# Nanobody mutations against a Thalassomonas STAS/SEC14 domain-containing protein

Target, a STAS/SEC14 domain-containing protein from Thalassomonas: MKEMKKHGVVTLNWQANLLVLRAYGPFNEEGIEAIFHEAQQSVINRQLQSWNRLEILDDETLGSPAVLNRVKDLYTWFENNGCEHTALVVSNCVQIYVAEELLKSKAKIFRDLDAAKKWLSEQP

Starting nanobody, numbered sequentially along the chain: QVQLQESGGGLVQAGGSLRLSCAASGNISNIAATGWYRQAPGKEREFVAGIASNGRTLYADSVKGRFTISRDNAKNTVYLQMNSLKPEDTAVYYCAVNEWDDSTSALYRKYWGQGTQVTVSS

All structures and outcomes here are computed predictions, not experimental measurements.

## Trial 1: D102E/S105E

Carrying D102E/S105E in CDR3, the binder is predicted to bind far more weakly than the starting design. Position 102 loses its salt bridge to target Arg111. Glu105 forms one instead, keeps its backbone hydrogen bond to Arg111 and packs against target Asp112 and Ala115. Sitting beside that aspartate may be unfavorable for an acid.

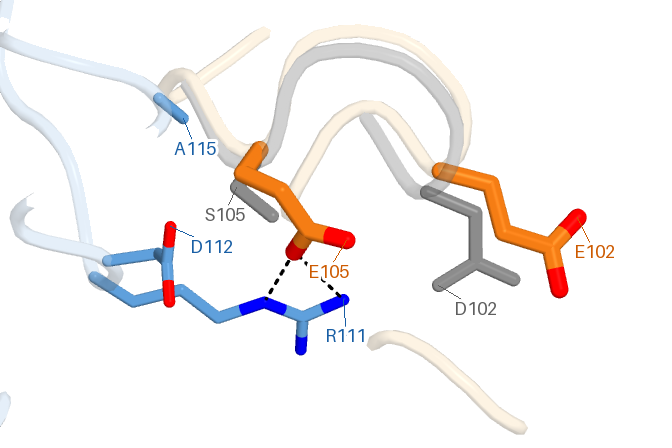
D102E/S105E near target Arg111, Asp112 and Ala115, with old side chains gray, new ones orange and target residues blue. Dashes in these pictures mark polar contacts in a single prediction; the description keeps to bonds found in a majority of the models.

## Trial 2: T34W/K110R

With T34W/K110R, predicted binding drops sharply. In CDR1, Trp34 keeps the backbone hydrogen bond to target Tyr97, and in CDR3, Arg110 keeps the salt bridge to target Glu100. Framework Tyr37, however, loses its hydrogen bond to Glu100, so the larger side chains may disturb their surroundings.

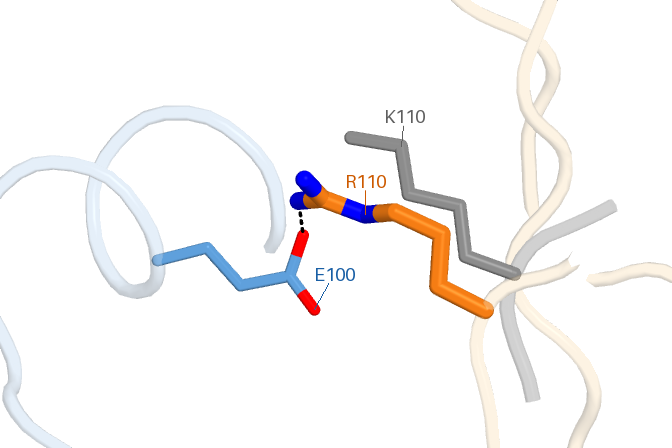
K110R beside target Glu100.

## Trial 3: T34N/G50T

The T34N/G50T mutant shows diminished predicted binding. Binder residues 33 to 35 all release target Tyr97, and Ala32 leaves target Cys93. Thr50 in CDR2 makes no steady contact, and new packing between binder Leu58 and Tyr97 apparently cannot replace the CDR1 grip.

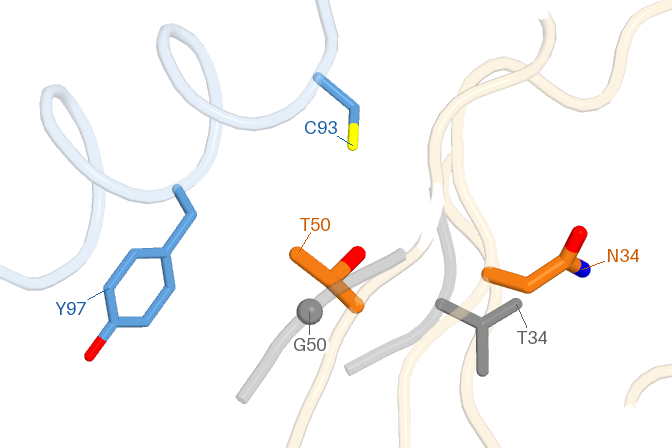
T34N/G50T with target Cys93 and Tyr97.

## Trial 4: N98F/S105R

N98F/S105R renders the binder much less sticky in the model. In CDR3, Phe98 packs against target Ile96, Tyr97 and Glu100, which asparagine only grazed. Arg105 gains a salt bridge to target Asp112 but gives up the backbone hydrogen bond to Arg111. That trade may be costly, though binder Ala32, Tyr37 and Arg56 also lose contacts.

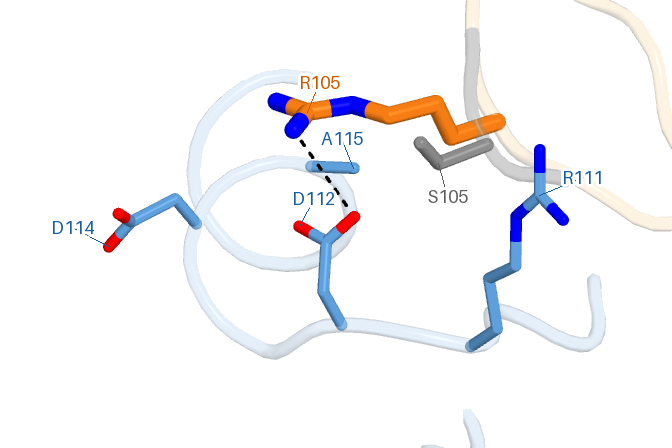
S105R near target Arg111, Asp112, Asp114 and Ala115.

## Trial 5: R56E/L58F

After R56E/L58F in CDR2, predicted affinity is lower. Arg56 formed salt bridges with target Asp59 and Glu60 and packed on Asn92 and Val94; glutamate loses these and is probably repelled by the acids. Phe58 still packs on Val94, while CDR1 loses its backbone hydrogen bonds to target Tyr97.

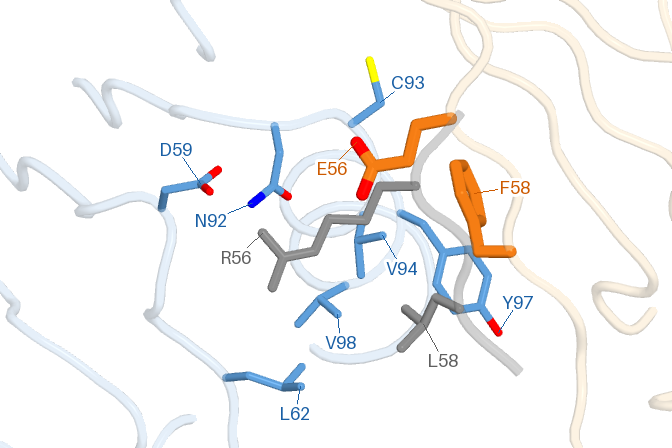
R56E/L58F among target residues including Asp59, Asn92 and Val94.

## Trial 6: Y108G

Carrying Y108G, the binder forms a stronger predicted interaction, and this design becomes the running best. Neither residue at this CDR3 position touches the target steadily, and binder Arg56 and Asp61 actually lose packing on target Val94 and Pro65. Contacts do not explain the gain; glycine may let the loop settle more easily.

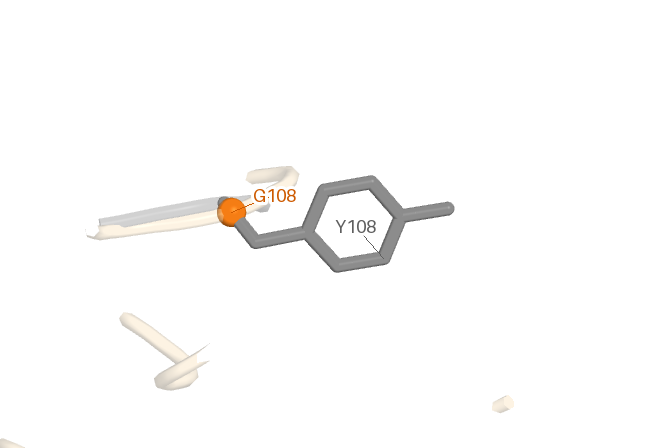
Y108G, with no target residue close enough to draw.

## Trial 7: N30W

If you add N30W, predicted binding falls far below the running best. Like asparagine, tryptophan at this CDR1 position only brushes target Arg111. Binder Arg56 regains target Val94 and Ala32 loses Cys93, small changes that leave the size of the drop unexplained.

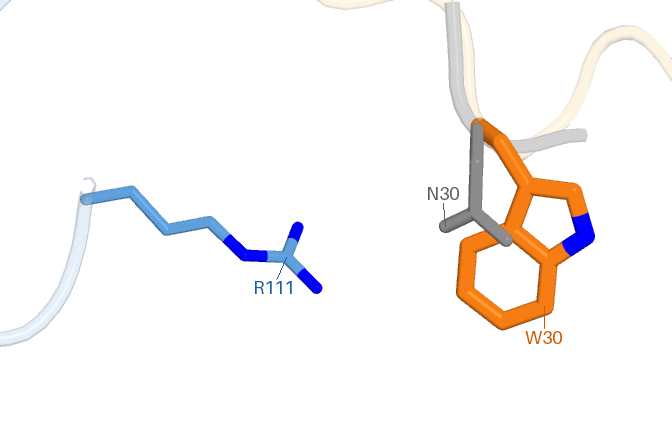
N30W near target Arg111.

## Trial 8: A106L/L107I

The A106L/L107I mutant has greatly diminished predicted binding, although its CDR3 contacts persist. Leu106 packs on target Lys108 and Phe110, as alanine did. Ile107 keeps the packing on target Ile96 and Ile109 and the backbone hydrogen bond to Ile109. Extra bulk or altered branching may fit this strand poorly, but the contacts show no cause.

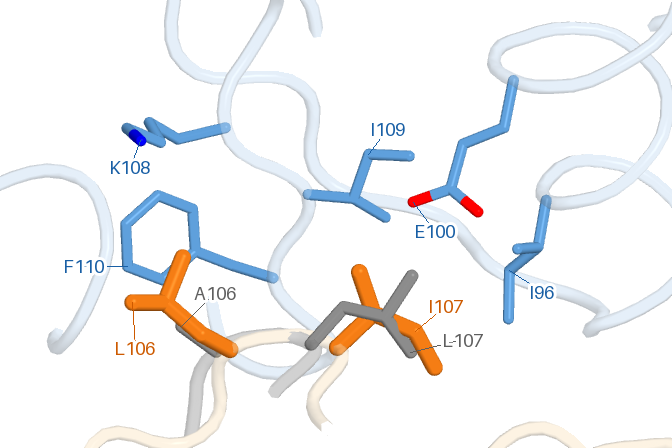
A106L/L107I with target Ile96, Glu100, Lys108, Ile109 and Phe110.

## Trial 9: S53N/N98H

S53N/N98H makes the binder stickier in the model and is carried forward with Y108G. His98 keeps the hydrogen bond that Asn98 makes to target Glu100 in the running best and adds packing on Ile96 and Tyr97. A polar ring can do both, whereas phenylalanine offered only packing. Asn53 in CDR2 just grazes target Cys93, but its share cannot be separated.

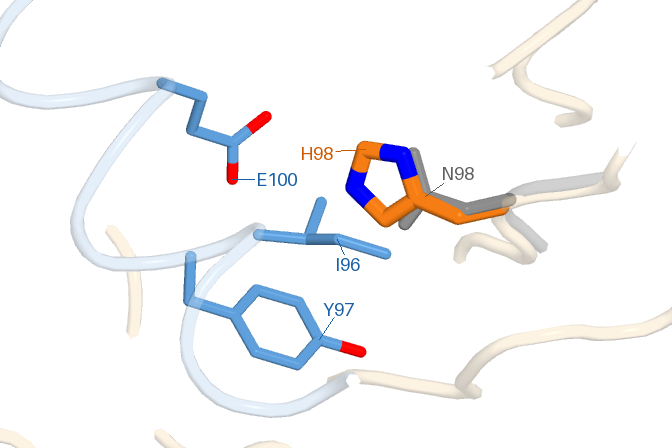
N98H against target Ile96, Tyr97 and Glu100.

## Trial 10: D101N/A106D

After D101N/A106D in CDR3, predicted affinity is about the same, and the running best stands. Position 101 still only skims target Arg111. Asp106 keeps the packing on target Phe110 and adds a salt bridge to Lys108, which may merely repay the cost of shedding water.

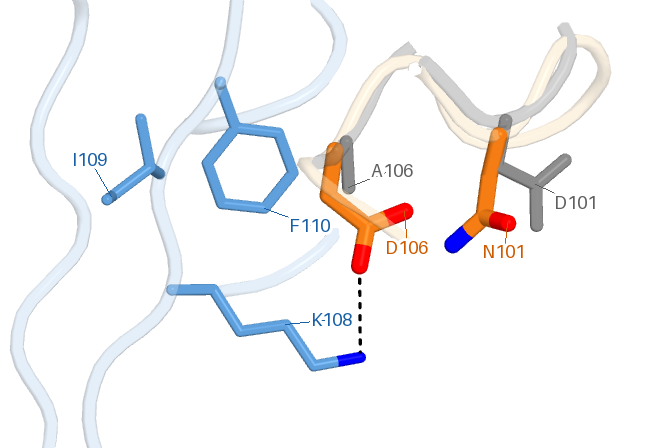
D101N/A106D beside target Lys108, Ile109 and Phe110.

## Trial 11: R56Q

Carrying R56Q, the binder forms a weaker predicted interaction than the running best. Neutral glutamine loses the salt bridges to target Asp59 and Glu60, the hydrogen bond to the Asp59 backbone, and firm packing on Asn92 and Val94. This single mutation suggests that arginine's charge and reach matter here.

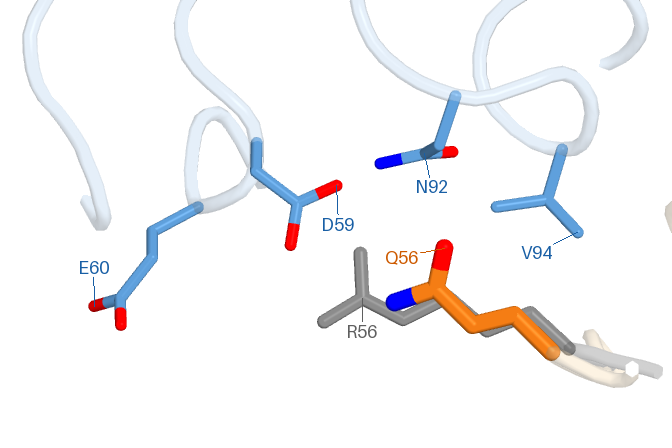
R56Q near target Asp59, Glu60, Asn92 and Val94.

## Trial 12: R56Q/L58M

If you make R56Q/L58M, predicted binding goes down steeply, further than with R56Q alone, which implicates the methionine. Gln56 again misses the target's acids. Met58 reaches past target Val94 to Val98, while binder Trp100 in CDR3 loses its packing on target Cys93.

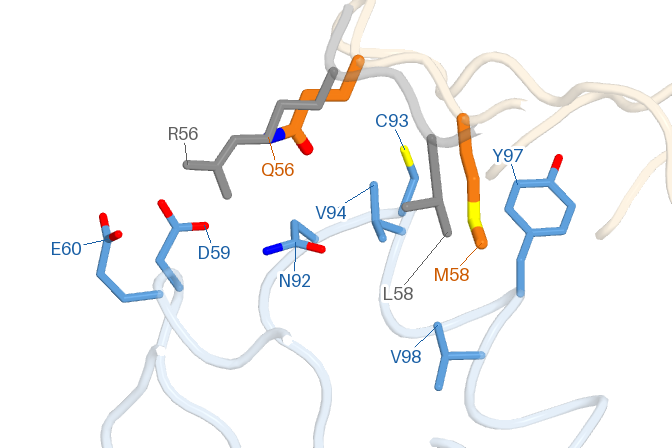
R56Q/L58M among target residues including Asp59, Glu60, Val94 and Val98.

## Trial 13: N30Q/L107Q

For the N30Q/L107Q mutant, predicted binding is much diminished. The model cannot place the binder reliably, so the new contacts are unknown. Asn30 hardly touched the target, whereas Leu107 lay against target Ile96 and Ile109. A polar amide on that hydrophobic patch is the likelier, though unproven, cause.

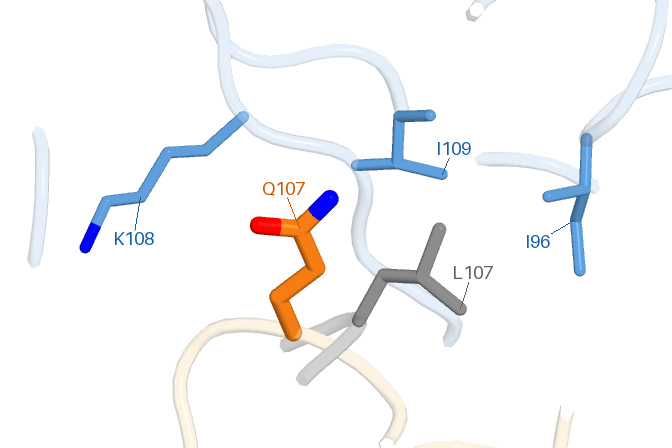
L107Q with target Ile96, Lys108 and Ile109.

## Trial 14: T104N

T104N leaves the binder less sticky in the model. Threonine at this CDR3 position lightly touched target Phe110 and Ala115, and asparagine instead hydrogen-bonds to Arg111. Meanwhile, binder Trp100 loses packing on target Val90, Ile109 and Phe110, which probably outweighs the new bond.

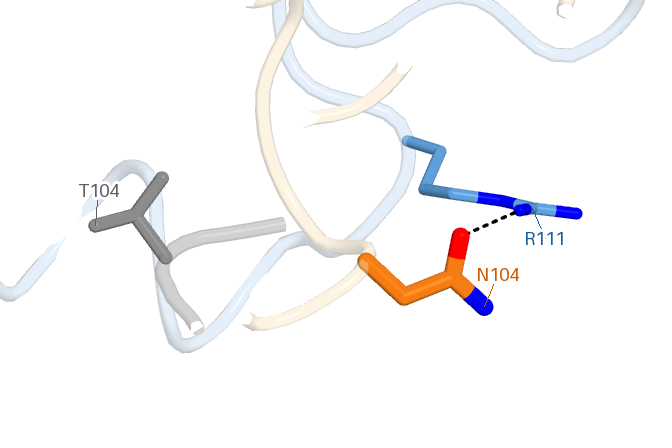
T104N near target Arg111, with the old binder laid onto the new pose.

## Trial 15: L58W

After L58W, predicted affinity is far lower. Tryptophan keeps target Val94 and adds Leu68 and Val98, but binder Ala32 and Trp100 leave target Cys93, and Arg56 loses its salt bridge to Asp59. As with methionine, reaching further here seems to shift the binder off contacts elsewhere.

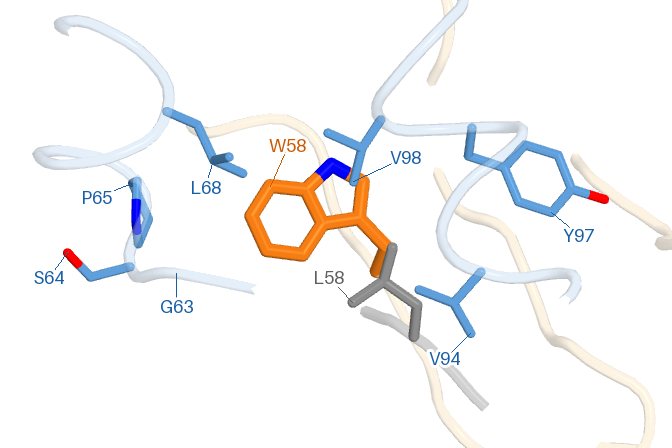
L58W among target residues including Pro65, Leu68, Val94 and Val98.

## Trial 16: A33N/N54D

Carrying A33N/N54D, the binder forms a stronger predicted interaction and becomes the running best. In CDR1, Asn33 retains alanine's packing on target Tyr97 and adds hydrogen bonds to Tyr97 and the Cys93 backbone, a plausible source of the gain. Asp54 in CDR2 only brushes target Asn92, though neither mutation is tested alone. Binder Leu58 gains packing on Tyr97, and Arg56 loses its hydrogen bond to the target's Asp59 backbone.

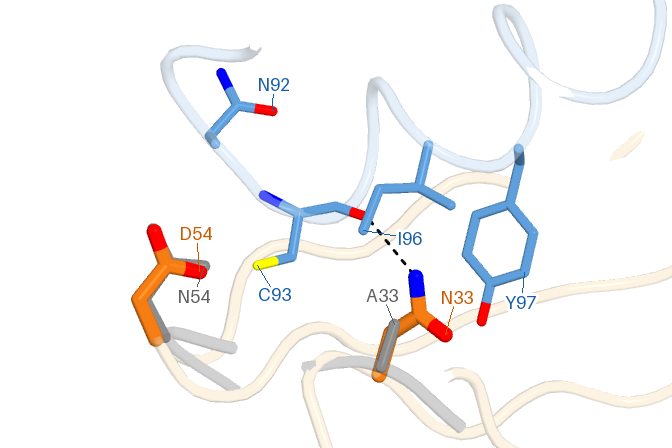
A33N/N54D with target Asn92, Cys93, Ile96 and Tyr97.

## Trial 17: A32T/T57M

If you add A32T/T57M, predicted binding goes down. Thr32 extends its packing from target Cys93 to Ile96, and position 57 in CDR2 remains marginal to Val94. Binder Asn33 loses its hydrogen bond to target Tyr97 and Leu58 leaves Val94, suggesting that added bulk displaces neighbors.

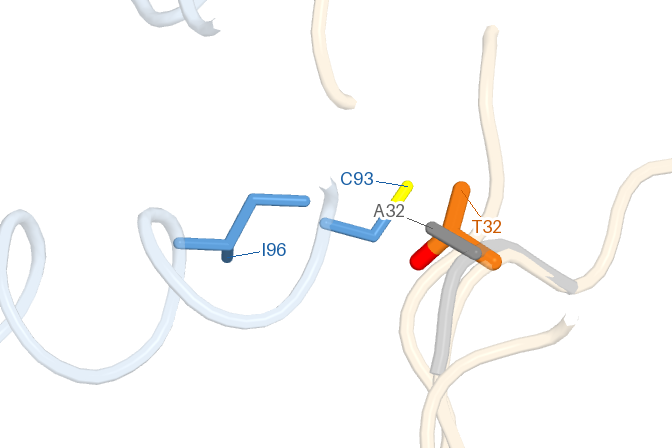
A32T against target Cys93 and Ile96.

## The overall best design

The trial 16 design, carrying A33N/S53N/N54D/N98H/Y108G, is predicted to bind far better than the start, with a confidently modelled interface.

Final sequence: QVQLQESGGGLVQAGGSLRLSCAASGNISNIANTGWYRQAPGKEREFVAGIANDGRTLYADSVKGRFTISRDNAKNTVYLQMNSLKPEDTAVYYCAVHEWDDSTSALGRKYWGQGTQVTVSS

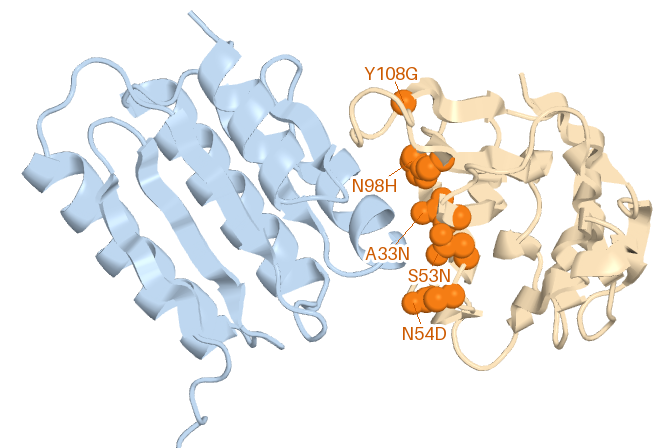
The final complex, with the target pale blue, the binder pale orange and mutated side chains as orange spheres.

## What this target wants

The predictions favor a close fit around the target's Cys93 to Glu100 helix. Target Tyr97 takes backbone hydrogen bonds from binder Thr34 and Gly35 and packing from framework Tyr37 and Phe47. Side chains that both pack and hydrogen-bond, such as binder Asn33 and His98, appear to suit this helix, with small Ala32 and Ala52 against Cys93 and leucine at 58 against Val94.

Along the target's Lys108 to Arg111 stretch, the favored CDR3 keeps hydrophobic Trp100 and Leu107, backbone hydrogen bonds from Ser105 and Leu107, and glycine at 108. Complementary charges complete the interface: binder Arg56 with target Asp59, binder Asp102 with target Arg111, and binder Lys110 with target Glu100.

The predictions argue against removing the positive charge at binder position 56, enlarging 58, placing tryptophan at 30 or asparagine at 104. Changes at 32, 34, 105 and 107 also fare poorly, though only paired mutations test them. Above all, avoid gaining a local contact at the expense of CDR1's hold on the helix or the packing of binder Trp100.